Fitting a nanobody to a helix-hairpin-helix protein

The binding site on this Desulfovibrio helix-hairpin-helix domain-containing protein is a largely helical surface where acidic and basic side chains lie among nonpolar ones. A binder has to cover the greasy parts without stranding charges away from water or a partner. Here the binder is a 115-residue nanobody.

Target sequence: MAAPLPDVTPLRPGLFRSCGSALTADLHALGITCVGEVRRAEPDALYATLCRLSGPQDICVLDQLRCVVEQARDPACPPEWRDWFWWSRRRKADDVPLLSPVPEDAHAR

Starting nanobody: QLQLVESGGGLVQAGGSMRLSCAASRNITDYVMGWHRQAPGKQRELVAKIFDEFITYADSVKGRFTISRDNTKNTVYLQMNSLKVEDTAVYYCAAYTALGFEEYWGQGTQVTVSS

In silico complex, binder last:
């Protein structure tokens, strides 16, 4: 079982799969410079923050952020989870049932 | 300083439905809101989380549970359908900031699914 990287490990391109120079620079601009900071970050809120600071981002950046944060939190994650395409497919599956407001149910309200 | 109070838990038959609510003491717009659960003898696990339009579900609940939020009411909901005995747990509401410096938890509400 792989051991987690120390929190103080500097974030650099390629340290995590799916995280090259561009995403590393985005993380640095958000104030995230080491593995410990990646581990505790919330990727969905990071994406929203990046969009506010730098203008609209391709939605694949959300998938990449989710991917990198998961790799930092679980160094033994499945190999397919290190590929941001897996996270893109998961996001698309999750989004379909959730575009509605609070769902009506048989006993609520 | 952010207080979270869950409600709506209780006993329900397998196959039934239940809706949990989490009331926050102040504005939650900038927080990732989530539901976690802890079954007896198990580690706490993420069930669902929501920020803006972005939602994530645990695989075990996908298609059966729906998270939603109403920022004007500072409230997060978890609609649970097609409940199974393995969904029995204490359910906790949680709030996180983007960089993880703030993390808040409710006291939990028991959900018991009987066969």
């Amino acid at each position: 079982m792989a051991a987690p990287l120390p929190d103080v490990t500097p974030l650099r391109p390629g340290l995590f799969r799916s995280c090259g120079s561009a995403l590393t620079a985005d993380l640095h601009a958000l104030g995230i410079t080491c593995v410990g900071e990646v581990r505790r970050a919330e990727p969905d809120a990071l994406y929203a923050t990046l969009c506010r600071l730098s203008g609209p981002q391709d939605i694949c950046v959300l998938d990449q952020l989710r991917c990198v944060v998961e790799q930092a939190r679980d160094p033994a994650c499945p190999p397919e989870w290190r590929d941001w395409f897996w996270w893109s497919r998961r996001r698309k599956a999750d989004d379909v049932p959730l575009l509605s407001p609070v769902p009506e149910d048989a006993h609520a309200r | 300083q952010l207080q979270l109070v869950e409600s709506g838990g209780g006993l329900v038959q397998a196959g039934g439905s239940m809706r949990l609510s989490c009331a926050a003491s102040r504005n939650i717009t900038d927080y990732v809101m989530g539901w976690h659960r802890q079954a007896p003898g198990k580690q706490r696990e993420l069930v669902a989380k929501i920020f803006d339009e972005f939602i994530t579900y645990a695989d075990s609940v996908k298609g059966r549970f729906t998270i939603s939020r109403d920022n004007t009411k500072n409230t997060v909901y978890l609609q649970m359908n097609s409940l199974k005995v393995e969904d029995t747990a204490v359910y906790y509401c949680a709030a996180y900031t983007a960089l993880g410096f703030e993390e808040y938890w409710g006291q939990g509400t028991q959900v018991t699914v009987s066969s």

Every structure is a computer model, and every effect on binding is predicted from those models rather than measured. Numbering runs sequentially along each chain, with no antibody scheme. Each mutant is compared with the reference, the best design so far.

Problem: Does swapping Ile55 to Phe in the binder's CDR2 sacrifice binding strength?

Solution: No, predicted strength improves, and the mutant becomes the reference. Ile55 only grazes the target's Arg66 and Asp94, whereas Phe55 rests against its Asp95. The broad ring may reach this surface better, though the whole binder also shifts.

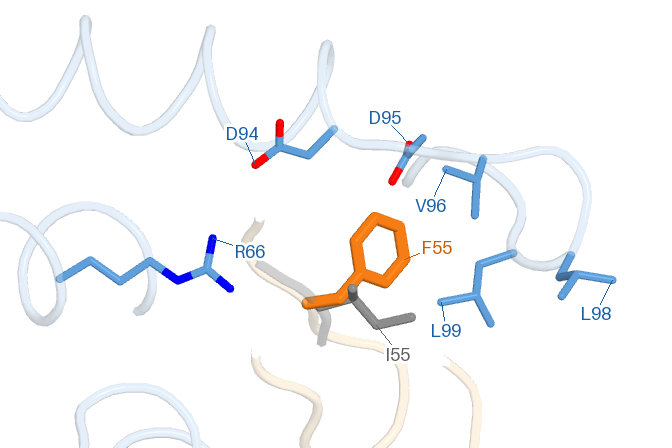
Ile55 to Phe, with the old side chain gray, the new one orange, and target residues including Arg66, Asp94 and Asp95 blue. Only one of the repeated predictions is pictured each time, with dashes for its possible hydrogen bonds; some don't hold up in repeat predictions, and the text doesn't count them.

Problem: True or false: the binder's Asp52 to Glu mutant binds less tightly than the reference.

Solution: False; it is predicted to bind more tightly, and the swap is kept. Either acid at this CDR2 position merely brushes the target's Ala48. The binder settles differently, but the local contacts do not explain the gain.

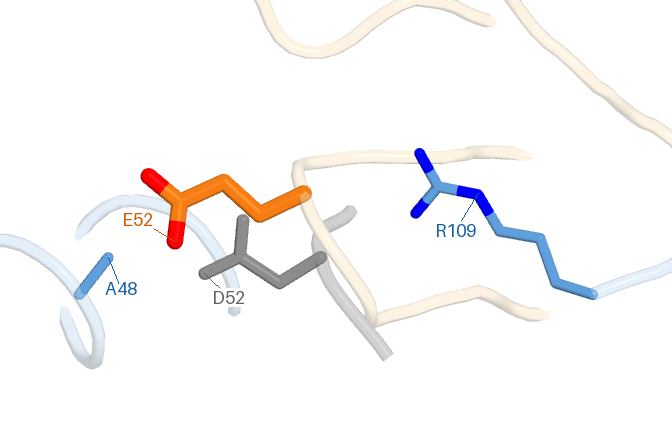
Asp52 to Glu, with target Ala48 and Arg109.

Problem: What does changing the binder's Ile50 to Glu do to affinity?

Solution: It reduces predicted affinity, so Ile50 stays. Neither residue at this CDR2 position keeps steady contact with the target, yet the binder moves and its Phe55, which now leans on target Asp94, loses that packing. The added charge may act indirectly by disturbing the loop.

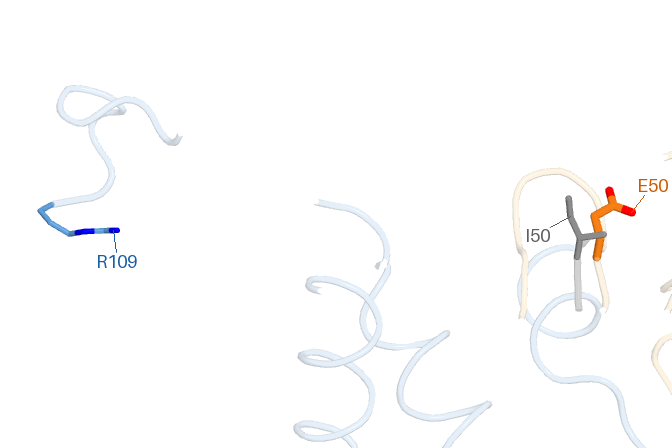
Ile50 to Glu, with target Arg109.

Problem: In which direction does Ala98 to Val, in the binder's CDR3, push binding?

Solution: Steeply downward in the prediction, so Ala98 stays. Alanine lies against target Ala45 and forms a backbone-to-backbone hydrogen bond with target Glu42. Valine keeps both and also reaches target Leu46. With the backbones so close, the extra contact may amount to crowding.

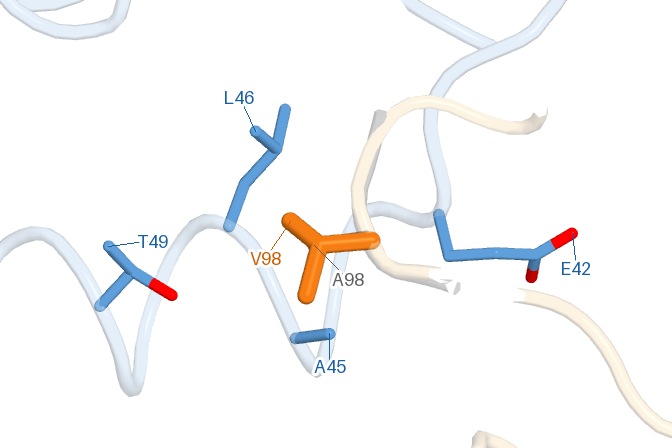
Ala98 to Val, with target Glu42, Ala45, Leu46 and Thr49.

Problem: Suppose I swap the binder's Leu99 to Lys. What happens to binding?

Solution: Predicted binding falls sharply, and the reference stands. Leu99, in CDR3, nestles against target Ile32 while its backbone hydrogen-bonds to target Arg40. The mutant cannot be placed reliably, so its contacts are unknown, but a charged amine is plausibly a poor partner for isoleucine.

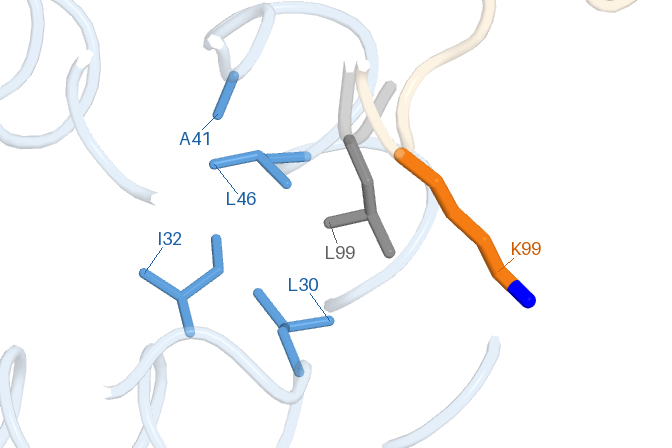
Leu99 to Lys, overlaid on the reference pose, with target Leu30, Ile32, Ala41 and Leu46.

Problem: Is the nanobody with Ala98 to Asn predicted to be the better binder?

Solution: No, it is predicted to be far worse and is dropped. Alanine's fit against target Glu42 and Ala45 gives way to an uncertain binding arrangement. Asparagine is polar and valine is not, but both are larger than alanine, which suggests limited room.

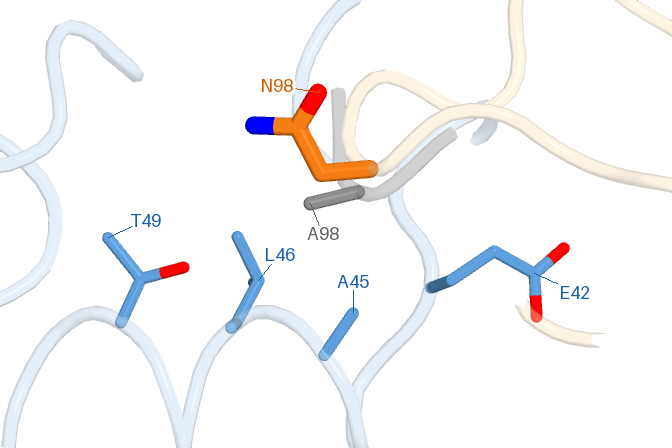
Ala98 to Asn, overlaid on the reference pose, with target Glu42, Ala45, Leu46 and Thr49.

Problem: Does Gly100 to Ser in the binder's CDR3 sacrifice binding strength?

Solution: Yes, much of the predicted strength is lost, so Gly100 stays. Glycine only skims target Arg40, and the mutant yields no dependable model of the complex. So light a contact hardly explains the loss; the loop may need a backbone shape that glycine adopts most easily.

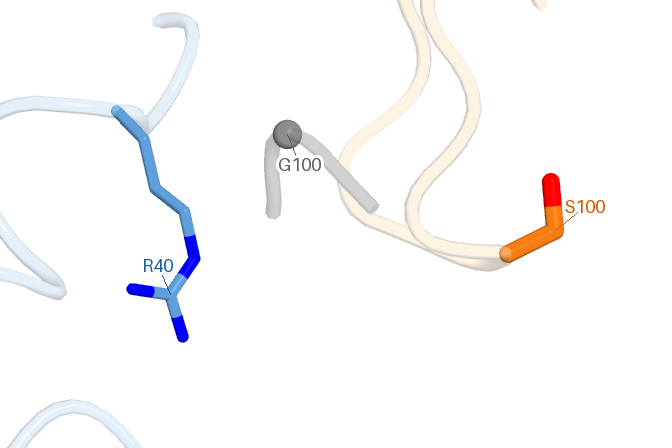
Gly100 to Ser, overlaid on the reference pose, with target Arg40.

Problem: True or false: the binder's Phe51 to Tyr mutant binds less tightly than the reference.

Solution: False; predicted binding is roughly equal, and Phe51 is retained. Either ring at this CDR2 position covers the target's helical residues Asp44, Ala45 and Ala48. The ring appears to do the work, with the hydroxyl making little difference.

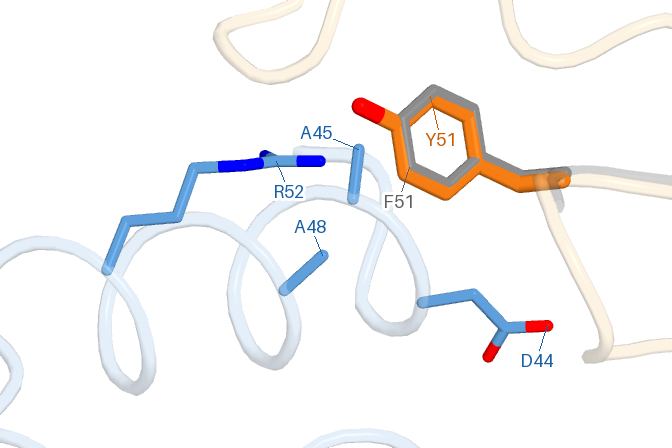
Phe51 to Tyr, with target Asp44, Ala45, Ala48 and Arg52.

Problem: What does changing the binder's Gly100 to His do to affinity?

Solution: It greatly reduces computed affinity, and the reference is unchanged. Glycine sits lightly beside target Arg40, while the histidine mutant has no trustworthy placement. Since even small serine fares badly, the trouble may be having a side chain here at all.

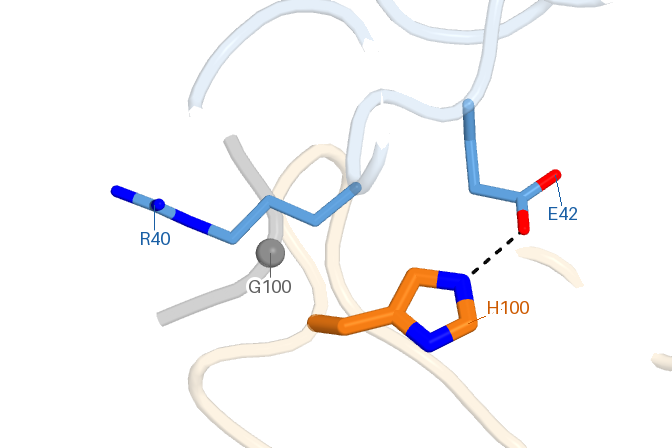
Gly100 to His, with target Arg40 and Glu42.

Problem: In which direction does swapping the binder's Phe55 to Ile push binding?

Solution: Downward, by prediction, so Phe55 stays. In the reference it packs against target Asp94 and hydrogen-bonds through its backbone to target Arg66. The restored isoleucine scarcely meets either, suggesting that the side chain also influences where the backbone sits.

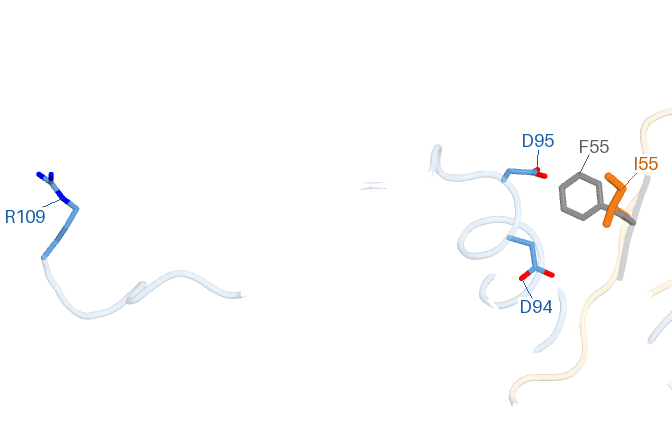
Phe55 to Ile, with target Asp94, Asp95 and Arg109.

Problem: Suppose I swap the binder's Glu52 to Tyr. What happens to binding?

Solution: Modelled binding decreases greatly, and Glu52 stays. Glutamate makes only glancing contact with target Ala48, and the mutant's position on the target is uncertain. Added bulk or lost charge could be responsible, but the contacts do not settle it.

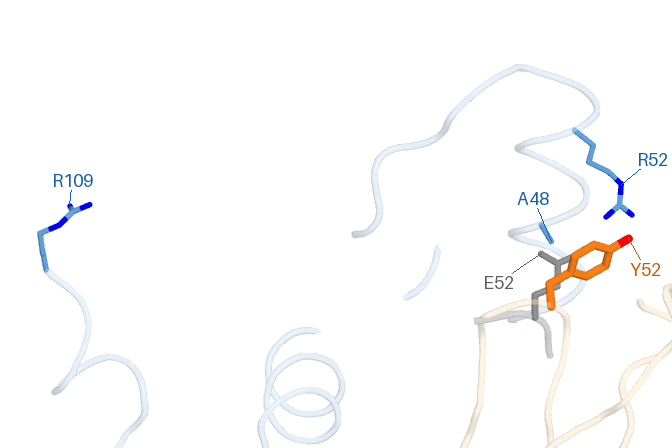
Glu52 to Tyr, with target Ala48, Arg52 and Arg109.

Problem: Is the nanobody with Leu99 to Ile predicted to be the better binder?

Solution: No, it is predicted to be much worse, so Leu99 remains. Leucine engages target Ile32 and Arg40, whereas isoleucine leaves no reliable pose to inspect. Nonpolar character alone is apparently insufficient. Taken with the lysine result, this suggests that leucine's particular shape matters.

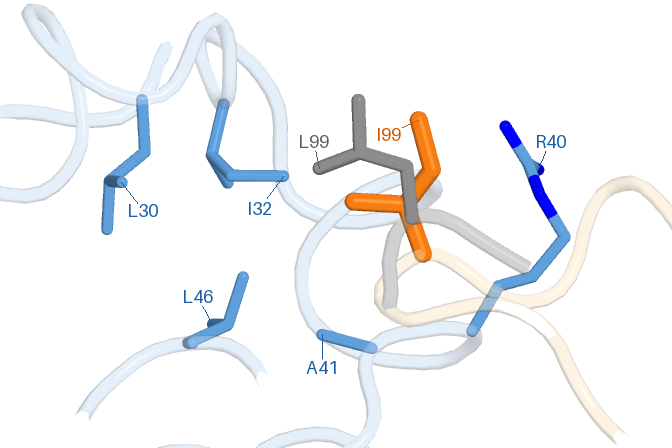
Leu99 to Ile, with target Leu30, Ile32, Arg40, Ala41 and Leu46.

Problem: Does changing the binder's Ala98 to Pro sacrifice binding strength?

Solution: Yes, the predicted loss is large, and the swap is discarded. Proline preserves the backbone bond with target Glu42 and the contact with target Ala45, although binder Phe55 loses its packing against target Asp94. The local contacts offer no explanation, but a bulkier, stiffer residue may strain a tight fit.

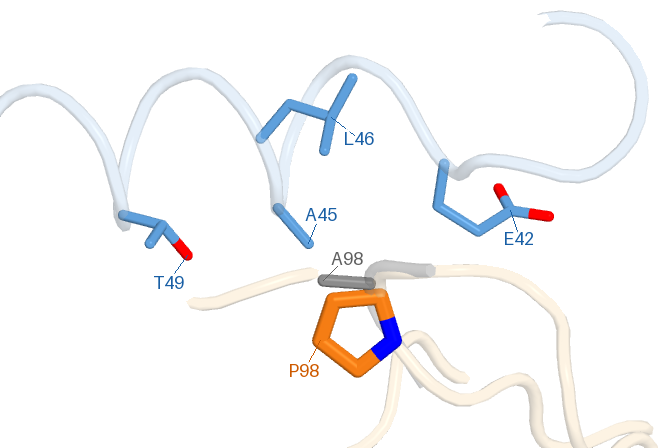
Ala98 to Pro, with target Glu42, Ala45, Leu46 and Thr49.

Problem: True or false: the binder's Tyr96 to Arg mutant binds less tightly than the reference.

Solution: False; it is predicted to bind more tightly and becomes the reference. Tyrosine at this CDR3 position simply rests on target Glu42. As the pose adjusts, arginine keeps that packing, forms a salt bridge with Glu42 and hydrogen-bonds to the backbone of target Arg40. These additions seem to outweigh the nearby positive charge of target Arg73.

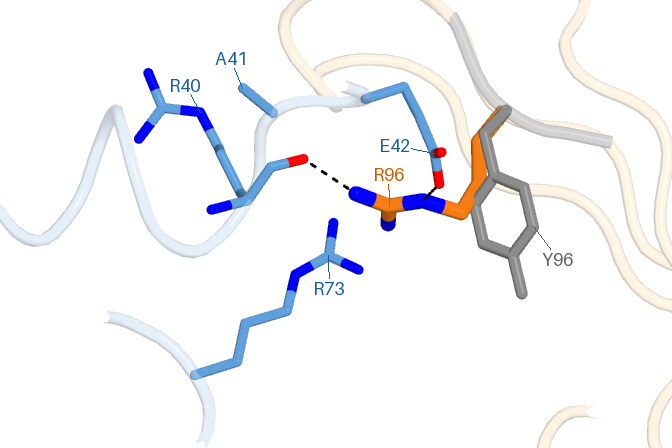
Tyr96 to Arg, with target Arg40, Ala41, Glu42 and Arg73.

Problem: What does Phe54 to Tyr in the binder's CDR2 do to affinity?

Solution: It leaves predicted affinity about the same, and Phe54 stays. Both rings lie against target Asp44, Tyr47 and Leu62. As at binder position 51, the hydroxyl seems tolerated without adding anything.

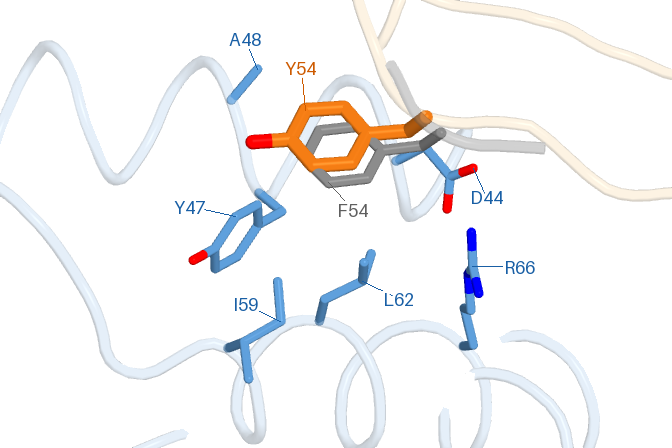
Phe54 to Tyr, with target residues including Asp44, Tyr47, Ile59 and Leu62.

Problem: In which direction does swapping the binder's Phe51 to Thr push binding?

Solution: Far downward in the prediction, so Phe51 stays. Threonine still reaches target Asp44 but gives up Ala45 and Ala48, and the binder shifts. Its Glu52 loses a salt bridge that the reference now makes with target Arg52, and its Tyr57 and Asp59 lose their bonds to target Arg90.

New contacts form, from binder Leu46, Phe54 and Lys62 to target Leu98, Ile59 and Asp95 respectively, but they do not compensate. The aromatic ring probably helps seat the surrounding interface.

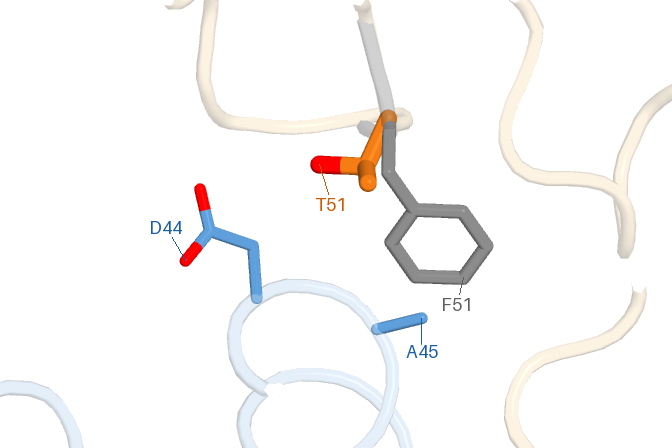
Phe51 to Thr, with the reference binder overlaid on the mutant's pose beside target Asp44 and Ala45.

Problem: Suppose I swap the binder's Glu52 to Ile. What happens to binding?

Solution: Binding is expected to decrease, so Glu52 is kept. The salt bridge to target Arg52 is replaced by a faint touch on target Ala48. Losing the charge pair is a likely cause, though glutamate's earlier advantage over aspartate suggests that length matters too.

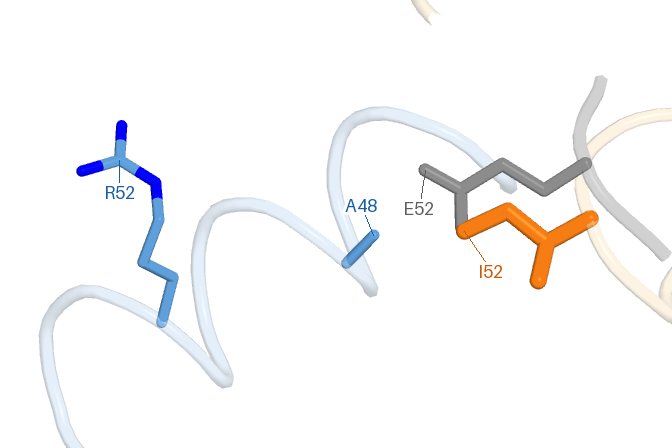
Glu52 to Ile, with target Ala48 and Arg52.

The best design overall combines Ile55 to Phe, Asp52 to Glu and Tyr96 to Arg. It is predicted to bind far better than the starting nanobody, and its interface is modelled with confidence.

Final sequence: QLQLVESGGGLVQAGGSMRLSCAASRNITDYVMGWHRQAPGKQRELVAKIFEEFFTYADSVKGRFTISRDNTKNTVYLQMNSLKVEDTAVYYCAARTALGFEEYWGQGTQVTVSS

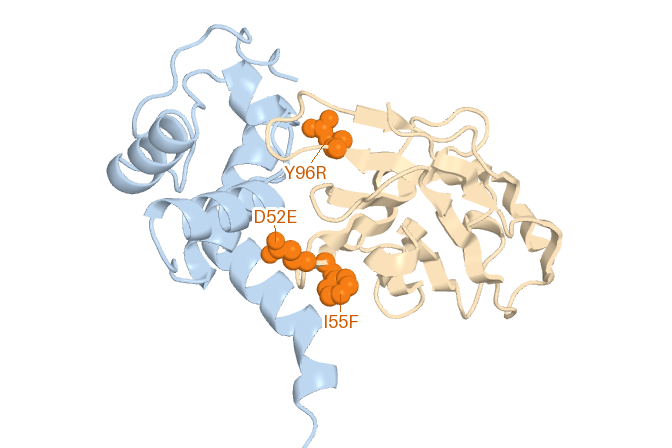
The whole final complex, with the target pale blue, the binder pale orange and the side chains that differ from the start as orange spheres.

The predictions favor a binder that surrounds target Glu42, with salt bridges from Lys49 and Arg96, packing from Val32 and a backbone hydrogen bond from Ala98. In CDR3 they favor small alanine at 98, leucine at 99 against target Ile32, and glycine at 100.

In CDR2 they favor aromatic rings on the target's helices, with Phe or Tyr at 51 and 54, and Phe over Ile at 55. Glutamate is preferred at 52, where it can pair with target Arg52. Binder Tyr57, Asp59 and Lys62 add polar links around target Arg90 and Asp94, though these positions are untested.

The changes to avoid in the binder, by these predictions, are enlarging Ala98 or Gly100, reshaping or charging Leu99, removing the ring at 51, replacing Glu52 with a bulky neutral residue, and putting an acid at 50.